Designing a minibinder against adenylate kinase

The target, adenylate kinase from a Parcubacteria group bacterium: MRLIIFIGPIGSGKGTQAEVVAKKFGLIHIETSKLLEKKFKTADPSDKKMVEQKALWHAGILNDPSWVTEVLLDEAKKIAGEGKGMALSASPRTLFEAEKEIPVFEETYGRDNIFVFNIALSEAESIKRNSGRRICEKNRHPIPNFPEFKDLKICPEDGSKLITRALDNPETIKIRYQEYLNRTEPILNYLNGRGYNILKINGEQPIEKVSEDILKNFND

The starting binder, 66 residues long: QARLEDFPDRIVVQVYDEEDGQFTFRSKKSDLKNSAEARKQALAIAEAIADSPETAEKLKKLLEEQ

In silico complex, binder last:
């Protein structure tokens, strides 16, 4: 029963790799937006906090980070109680989140069942991959901004239409990469200080090669 | 999703991205007044958060005041 955490900057492919290992090992790939959407659909109207957060979600306003962390941790406990592993690519995002989440994950999954991958990617490659990229509407599969994909009209994975995001502009990508270095990357030092062997992966490879490098750390 | 905090000397804009989670843009108001690069970055953020229209409008108004 594994918990696999992927840490890396925008464009590193950490979400794609989380999905790959989740399918390979029968893990639950937690995607925060889908988790929140599910919770909002089944929300008790008398739960005042849930109703407040649902309203923020629909207005495009950031949900309370502490509440989101609690929702994630409750879901992790439920998944572990069902005997299932997890793959994470969007949490923890900050040292504050890691300090709250990692002790709970250790109690829930056991330290020896937690694996941490650092998918390395340069700023230049992150900008190149993400500037003007398209993603699929249904599952947010990225379509890299390469000439061989310029004529694609639908996602080859799920058939949904391709959209662009305003967030995928060069200036925003630079800010997001610097935020990763300032807020997210320090999590690796925290985890190393707790005794985790951080498995560093070269993210500047084709998706399949990155997957091969990740999977060879498991004897399945 | 986005949130803007307007301090006397600076602004802080928090933006949620499903792939990376949350990221933060910070700028001194003096830089927004005096630096073309700081203004360019702030405008790029304002355009990127159009799906949070109240936050985007607040940021654009702050840039006009500088």
């Amino acid at each position: 029963m594994r918990l696999i955490i992927f840490i890396g900057p925008i464009g590193s492919g950490k979400g794609t790799q989380a999905e790959v290992v989740a399918k390979k090992f029968g893990l639950i790939h937690i995607e925060t937006s889908k988790l929140l959407e599910k919770k909002f659909k089944t929300a008790d109207p008398s739960d005042k906090k849930m109703v407040e957060q649902k309203a923020l979600w629909h207005a495009g306003i950031l949900n309370d980070p502490s509440w989101v962390t609690e929702v994630l941790l409750d879901e992790a406990k439920k998944i572990a109680g069902e005997g299932k592993g997890m793959a994470l690519s969007a949490s923890p995002r900050t040292l504050f989140e890691a300090e709250k989440e990692i002790p709970v994950f250790e109690e829930t999954y056991g330290r020896d069942n937690i694996f941490v991958f650092n998918i390395a990617l340069s700023e230049a490659e992150s900008i190149k991959r993400n500037s003007g990229r398209r993603i699929c509407e249904k599952n947010r599969h990225p379509i890299p901004n390469f000439p061989e994909f310029k004529d694609l009209k639908i996602c080859p994975e799920d058939g949904s239409k391709l959209i662009t995001r305003a967030l995928d502009n060069p200036e925003t990508i630079k800010i997001r990469y610097q935020e990763y270095l300032n807020r997210t990357e320090p999590i690796l030092n925290y985890l190393n200080g707790r005794g985790y062997n951080i498995l560093k992966i070269n993210g500047e490879q084709p998706i399949e090669k990155v997957s091969e490098d990740i999977l060879k750390n498991f004897n399945d | 999703q986005a949130r803007l905090e307007d301090f006397p000397d600076r602004i802080v804009v928090q933006v949620y991205d499903e792939e990376d989670g949350q990221f933060t843009f910070r700028s001194k108001k003096s830089d927004l007044k005096n630096s073309a690069e700081a203004r360019k970055q702030a405008l790029a953020i304002a355009e990127a958060i159009a799906d949070s229209p109240e936050t985007a409008e607040k940021l654009k108004k702050l840039l006009e005041e500088q």

The site on the target includes a stretch from Trp57 to Asn63, a loop from Arg165 to Asn169, and the following helix, which carries Glu171, Ile175 and Arg176. Ile10, Ser33, Arg93, Arg133 and Pro142 also line it. All structures here are models, and every binding outcome is predicted from them rather than measured.

Each candidate is made from, and compared with, the baseline, meaning the best design so far. Substitutions are always in the binder, and the residues they contact are the target's.

1. Q: What happens with Gly21 to Trp in a loop, Phe25 to Ala in strand 3 and Ala48 to Val in helix 2? A: Predicted affinity falls sharply, and the baseline stays. Gly21 grazes Ala90 and Arg93, Phe25 rests on Ile175, and Ala48 meets Ala166 and Leu167. The candidate cannot be placed reliably, so crowding at 21 or 48 and lost hydrophobic cover at 25 are only possible explanations.

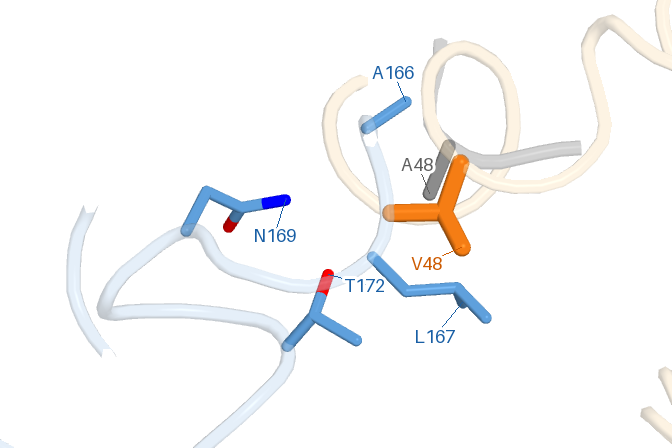
Ala48 to Val, overlaid near target Ala166 and Leu167, with the old side chain gray, the new one orange and target residues blue. Only one of the repeated predictions is pictured each time, with dashes for its possible hydrogen bonds; the text follows the consensus of the predictions, so the two can differ.

2. Q: What about Thr24 to Ala in strand 3, with Glu37 to Lys and Glu47 to Lys in helix 2? A: Predicted affinity holds about level, so the baseline is kept. Positions 24 and 47 only brush the target, before and after. Lys37 removes a like-charge pairing with Glu171 but finds no steady partner. Nearby salt bridges rearrange, with no evident net benefit.

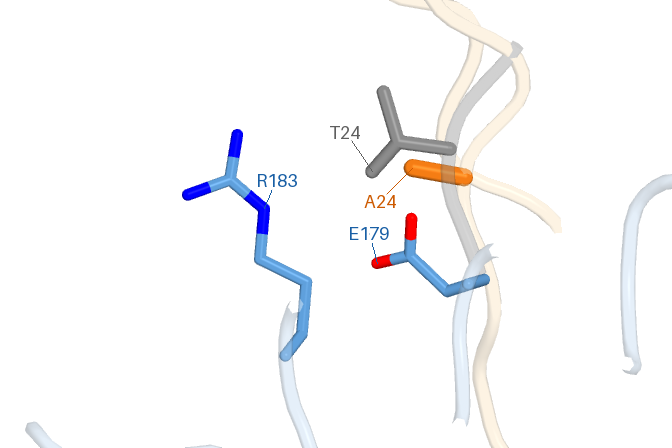
Thr24 to Ala beside target Glu179 and Arg183.

3. Q: How do the loop substitutions Glu19 to Tyr and Gln22 to His fare with Phe23 to Met in strand 3? A: There is a large fall in predicted affinity, and none is kept. In the baseline, Glu19 pairs with Arg133, Gln22 lies against Leu62 and Arg93, and Phe23 nestles among Leu167, Thr172, Ile175, Arg176 and Glu179. Losing that ring may be costly, but the new binding mode is too uncertain to tell.

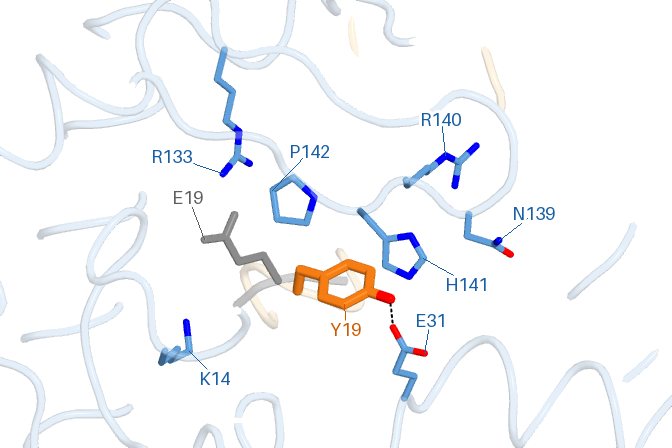
Glu19 to Tyr near target Arg133, Arg140 and Pro142.

4. Q: What follows from Phe23 to Met and Phe25 to Trp in strand 3, plus Glu47 to Lys in helix 2? A: Predicted affinity falls, leaving the baseline unchanged. No dependable complex emerges. Lys47 was tolerated in candidate 2, so suspicion rests on replacing the phenylalanines, which both cover Ile175.

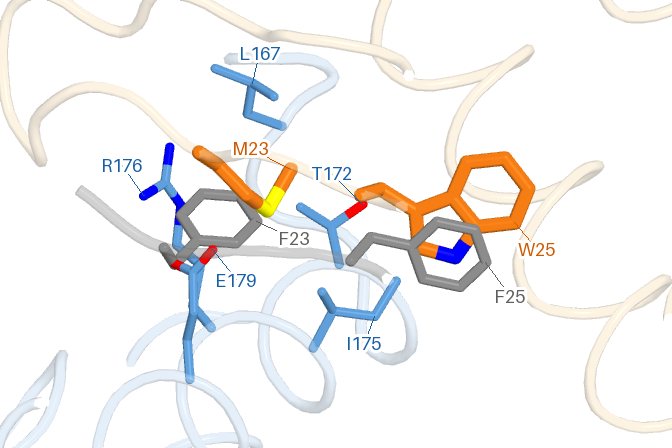
Phe23 to Met and Phe25 to Trp near target Leu167, Ile175 and Arg176.

5. Q: What does Gln14 to Asn, in strand 2, do alone? A: It leaves predicted affinity essentially unchanged and is not adopted. The shorter amide loses its contact with Leu62, which suggests that this contact contributes little. Elsewhere, Asp20 gains a salt bridge to Arg133, while Glu18 loses its hydrogen bond to Ser33.

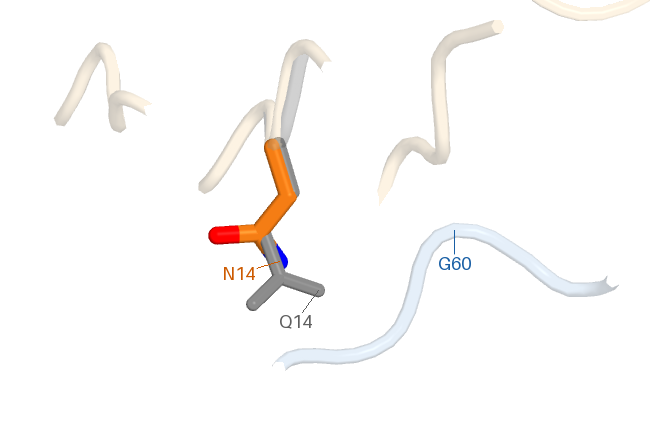
Gln14 to Asn, overlaid near target Gly60.

6. Q: How does helix 2 respond to Gln41 to Met, Ile45 to Val and Ala48 to Asn? A: Predicted affinity falls, and the baseline stands. Gln41 and Ile45 originally lean on Ile175, and Ala48 on Ala166 and Leu167. A shorter residue at 45 or a polar one at 48 could suit these nonpolar partners poorly, though no trustworthy placement is available to check.

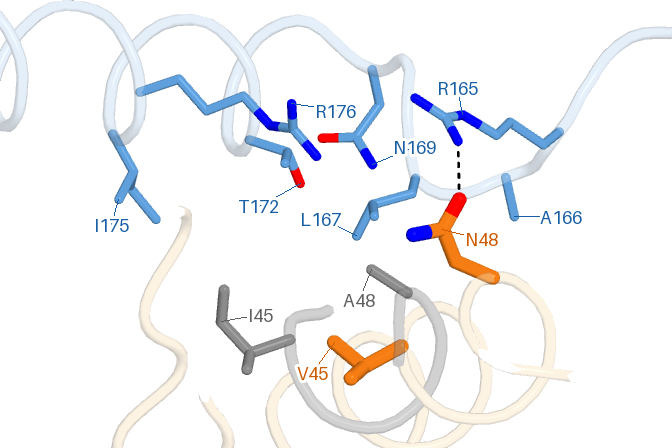
Ala48 to Asn and Ile45 to Val near target Ala166, Leu167 and Ile175.

7. Q: What is the effect of Asp17 to Glu and Glu18 to Lys in the loop, with Glu47 to Arg in helix 2? A: The set lowers predicted affinity and is dropped. Asp17 bridges Arg165 and Arg176, Glu18 hydrogen-bonds to Ser33, and Glu47 skims Ala166. A longer acid at 17 might misalign the salt bridges, and added positive charge might be unwelcome near arginines. The candidate's position is unresolved, so both ideas remain guesses.

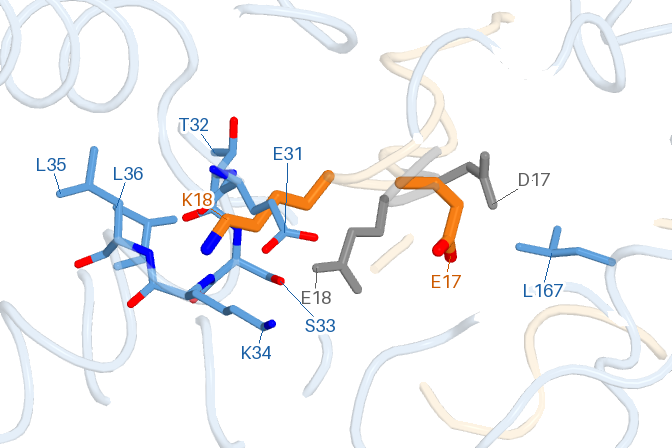
Asp17 to Glu and Glu18 to Lys, overlaid near target Glu31, Ser33 and Leu167.

8. Q: And Glu19 to Leu, by itself in the loop? A: Predicted affinity rises sharply, and this becomes the baseline. Position 19 trades its salt bridge with Arg133 for packing against Pro142 and Arg165. Leucine probably suits the proline ring and the hydrocarbon stem of the arginine. Neighboring Asp20 takes over the pairing with Arg133 and adds a backbone hydrogen bond to Arg176, although it also nears the like-charged Asp168. Some contacts with Ser33, Trp57 and Gly60 are lost.

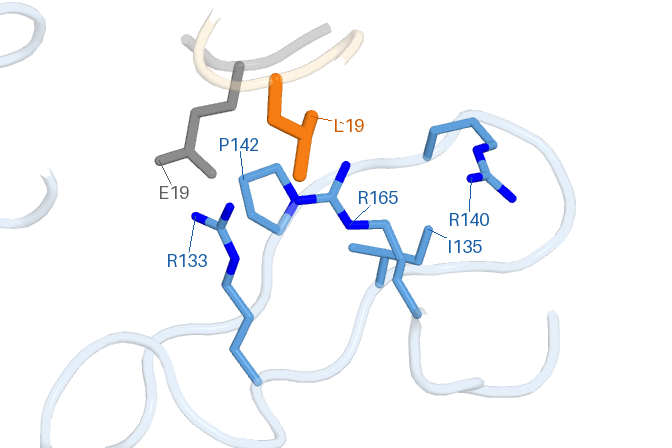
Glu19 to Leu, overlaid among target Arg133, Pro142 and Arg165.

9. Q: What comes of Gln22 to Asp in the loop, with Phe23 to Tyr and Phe25 to Leu in strand 3? A: Predicted affinity falls, so the baseline remains. Asp22 keeps the backbone hydrogen bond to Arg93 but leaves Leu62. Tyr23 holds Leu167 and Arg176 while losing Thr172 and Ile175, and Leu25 hardly reaches Ile175. Thinner hydrophobic packing probably outweighs the new contacts of Arg3 around Trp57.

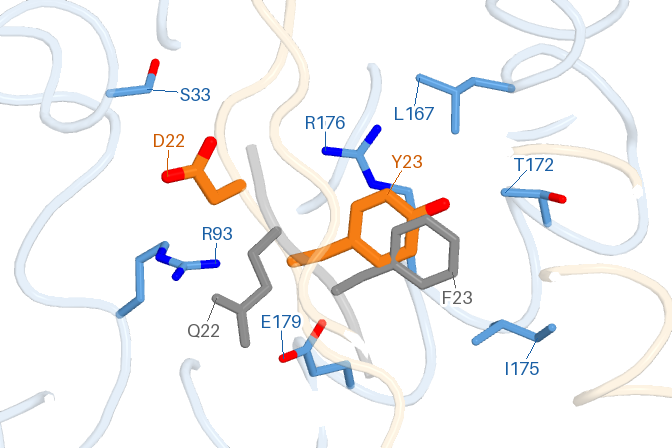
Phe23 to Tyr and Gln22 to Asp near target Arg93, Leu167 and Ile175.

10. Q: How about Thr24 to Tyr and Arg26 to Tyr in strand 3, with Ala44 to Leu in helix 2? A: Down goes predicted affinity, and the candidate is set aside. The binder shifts. Position 24 swaps a backbone hydrogen bond to Glu179 for packing on Leu62 and Arg93, Tyr26 stays against Arg183 without the charge repulsion, and Leu44 reaches Ile175 as well as Glu171. However, Tyr16 and Gln22 leave Leu62, and Asp20 loses its bond to Arg176. The added bulk may displace existing contacts.

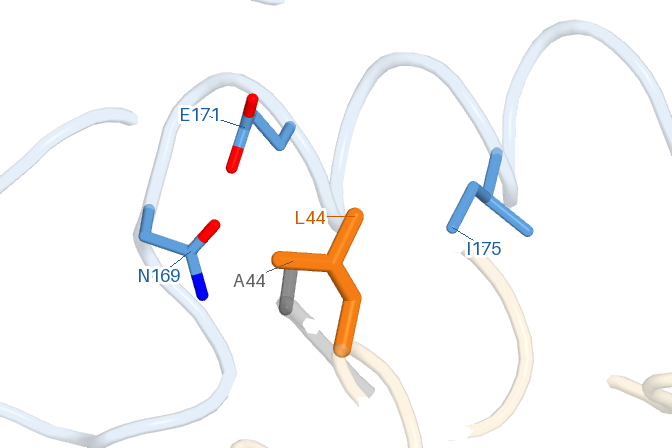
Ala44 to Leu beside target Glu171 and Ile175.

11. Q: What does Phe25 to Ile do alone in strand 3? A: Predicted affinity falls, and Phe25 stays. Isoleucine still touches Ile175, but Phe23 no longer does. Tyr16 also leaves Leu62 and Lys40 stops packing on Glu171, despite new contacts from Val15 and Ile45. The phenyl ring may help position its neighbors, a role that hydrophobicity alone would not fill.

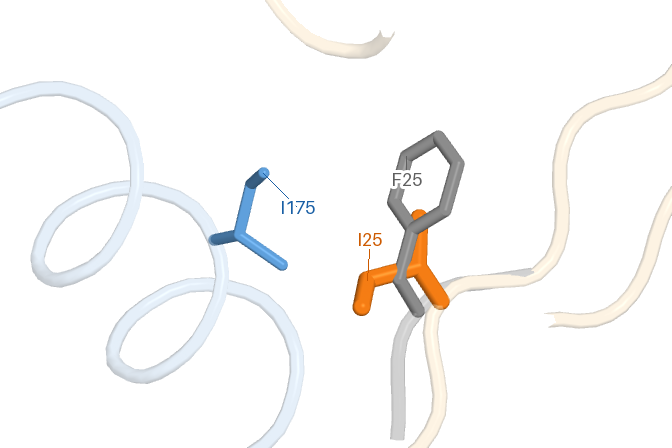
Phe25 to Ile beside target Ile175.

12. Q: What results from Gly21 to Asp in the loop, Arg26 to Trp in strand 3 and Ala48 to Val in helix 2? A: A steep fall in predicted affinity leaves the baseline in place. Asp21 preserves the backbone hydrogen bond to Arg176, Val48 still meets Ala166 and Leu167, and Trp26 loses touch with Arg183. These modest changes do not explain so large a loss.

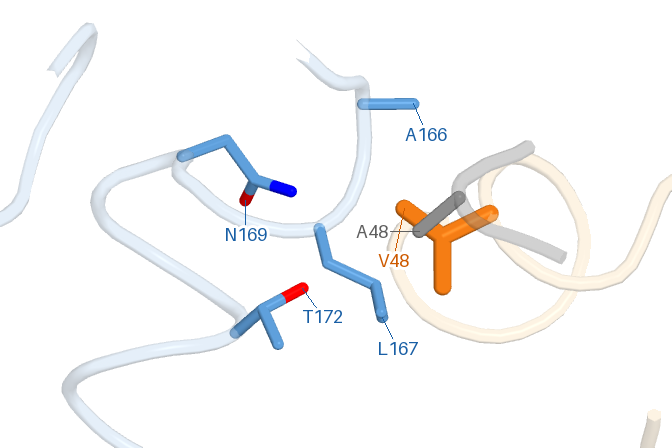
Ala48 to Val beside target Ala166 and Leu167.

13. Q: How do Leu19 to Ile and Asp20 to Lys in the loop fare with Lys40 to Ile in helix 2? A: Predicted affinity falls a long way, and all are discarded. Asp20 pairs with Arg133 and Arg165, so lysine would turn attraction into repulsion. Ile40 cannot keep the salt bridge to Glu171, and Ile19 reshapes the side chain facing Pro142. With no credible model of the complex, the costs cannot be separated.

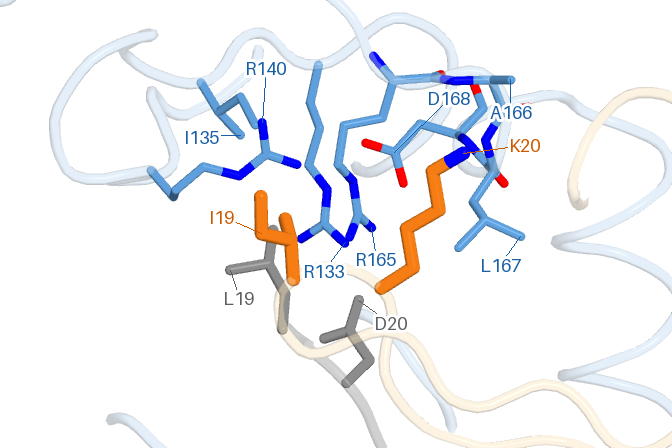
Asp20 to Lys and Leu19 to Ile, overlaid near target Arg133, Arg165 and Asp168.

14. Q: What happens with Arg3 to Ala in strand 1, Tyr16 to Gln in strand 2 and Glu18 to Pro in the loop? A: Predicted affinity rises, giving a new baseline. Ala3 meets Ile61, where arginine had no steady partner. Gln16 exchanges tyrosine's contact with Leu62 for packing on Trp57 and Gly60, and hydrogen-bonds to Asn63 and the Ile61 backbone. Pro18 gives up a salt bridge to Arg140, but its backbone bonds to Ser33. Gln14 also gains a bond to the Leu62 backbone. This polar network plausibly helps, though the credit belongs to the set.

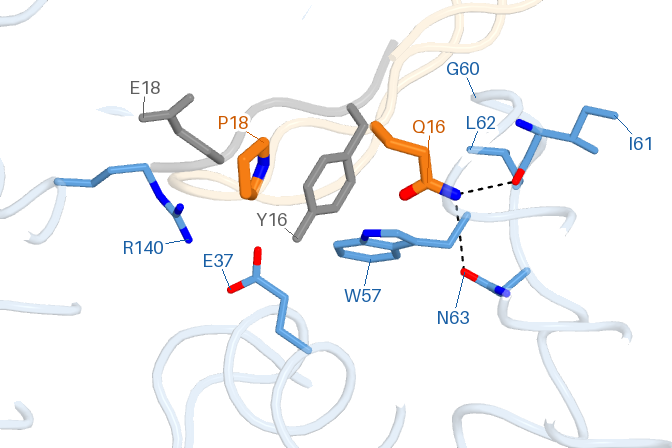
Tyr16 to Gln and Glu18 to Pro near target Trp57, Ile61, Asn63 and Arg140.

15. Q: What about Ala2 to Met, alone in strand 1? A: Predicted affinity falls sharply, so alanine is retained. Ala2 brushes Ala59 and Gly60, and methionine brushes only Ala59. Gln1 leaves His58, while Gln41 gains Glu171. The contacts offer little explanation for the size of the fall.

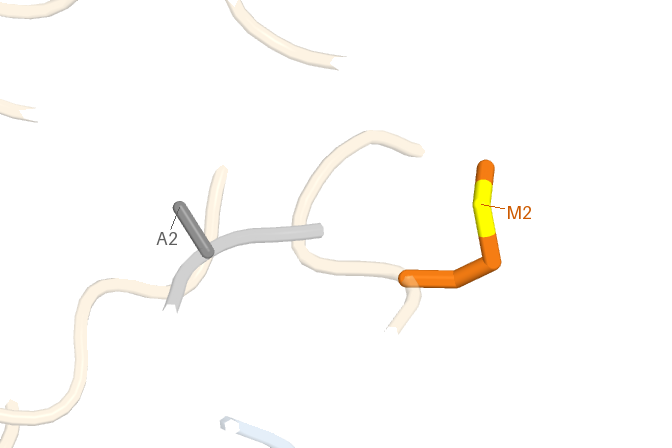
Ala2 to Met, overlaid, with no target residue near enough to draw.

16. Q: What follows from Gln1 to Gly in strand 1, Gln14 to Asn in strand 2 and Glu47 to Asp in helix 2? A: This combination raises predicted affinity and becomes the baseline. Gly1 only grazes His58 and Gly60. Asn14 gives up packing on Ile61 and Leu62 and the backbone hydrogen bond, while position 47 remains marginal. Gln41 gains Glu171, but that also occurred in candidate 15, so the contacts leave the rise unexplained.

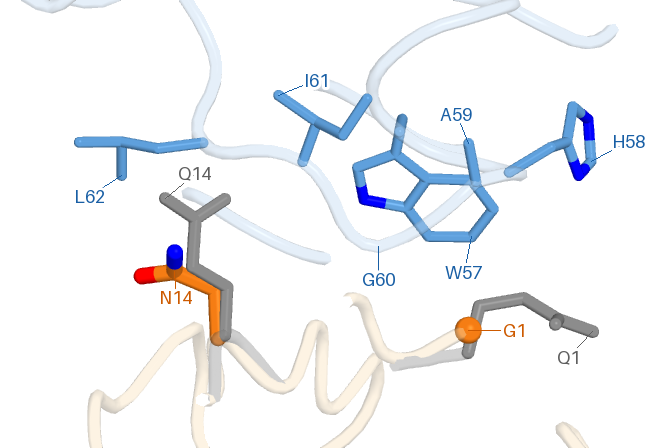
Gln14 to Asn and Gln1 to Gly near target His58, Gly60 and Leu62.

17. Q: How does Val15 to Met in strand 2 fare with Lys40 to Phe and Ala44 to Thr in helix 2? A: The fall in predicted affinity is large, and the baseline holds. Met15 loses valine's contact with Leu167 and just skims Gly60. Phe40 and Thr44 still touch Glu171, but the salt bridge is gone. Gln16 also loses Asn63, and Phe23 loses Ile175. These combined losses probably account for the result.

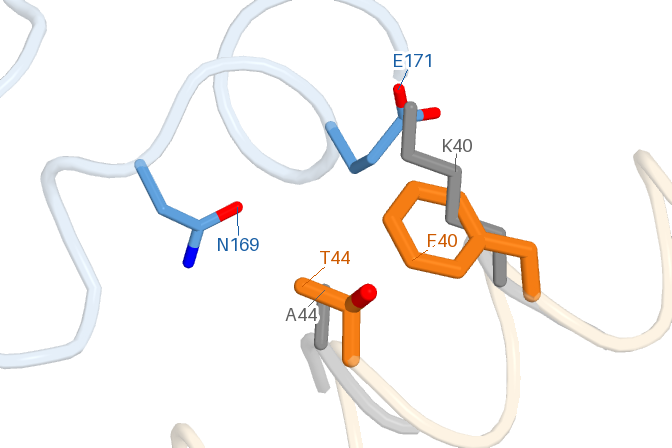
Ala44 to Thr and Lys40 to Phe beside target Asn169 and Glu171.

The best design is candidate 16, with a confidently modeled interface and far higher predicted affinity than the start. It carries Gln1 to Gly, Arg3 to Ala, Gln14 to Asn, Tyr16 to Gln, Glu18 to Pro, Glu19 to Leu and Glu47 to Asp.

Its sequence: GAALEDFPDRIVVNVQDPLDGQFTFRSKKSDLKNSAEARKQALAIADAIADSPETAEKLKKLLEEQ

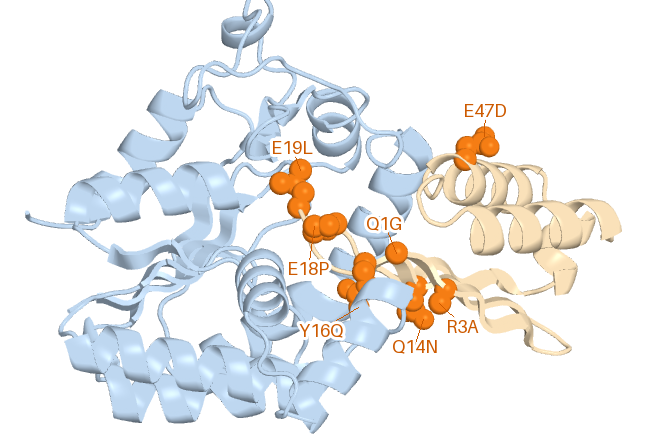
The final complex, with the target pale blue, the binder pale orange and side chains that differ from the start as orange spheres.

Against this target, the predictions favor a binder loop that combines charge with nonpolar packing. Asp17 and Asp20 meet the target's Arg133, Arg165 and Arg176, while Leu19, the only substitution to raise predicted affinity alone, covers Pro142 and Arg165. They also favor phenylalanines at binder positions 23 and 25 over the target's Ile175 patch, supported by Val15, Ile45 and a small Ala48, with Lys40 opposite the target's Glu171. Toward the target's Trp57 to Asn63, the preferred set includes a small residue at binder position 3 and a hydrogen-bonding glutamine at 16.

The clearest substitutions to avoid in the binder are Ala2 to Met and Phe25 to Ile, each unfavorable alone. The predictions also discourage replacing Phe23 or Gly21, reversing the charge at 20, removing it at 40, and enlarging 44 or 48, although that evidence comes only from combined substitutions.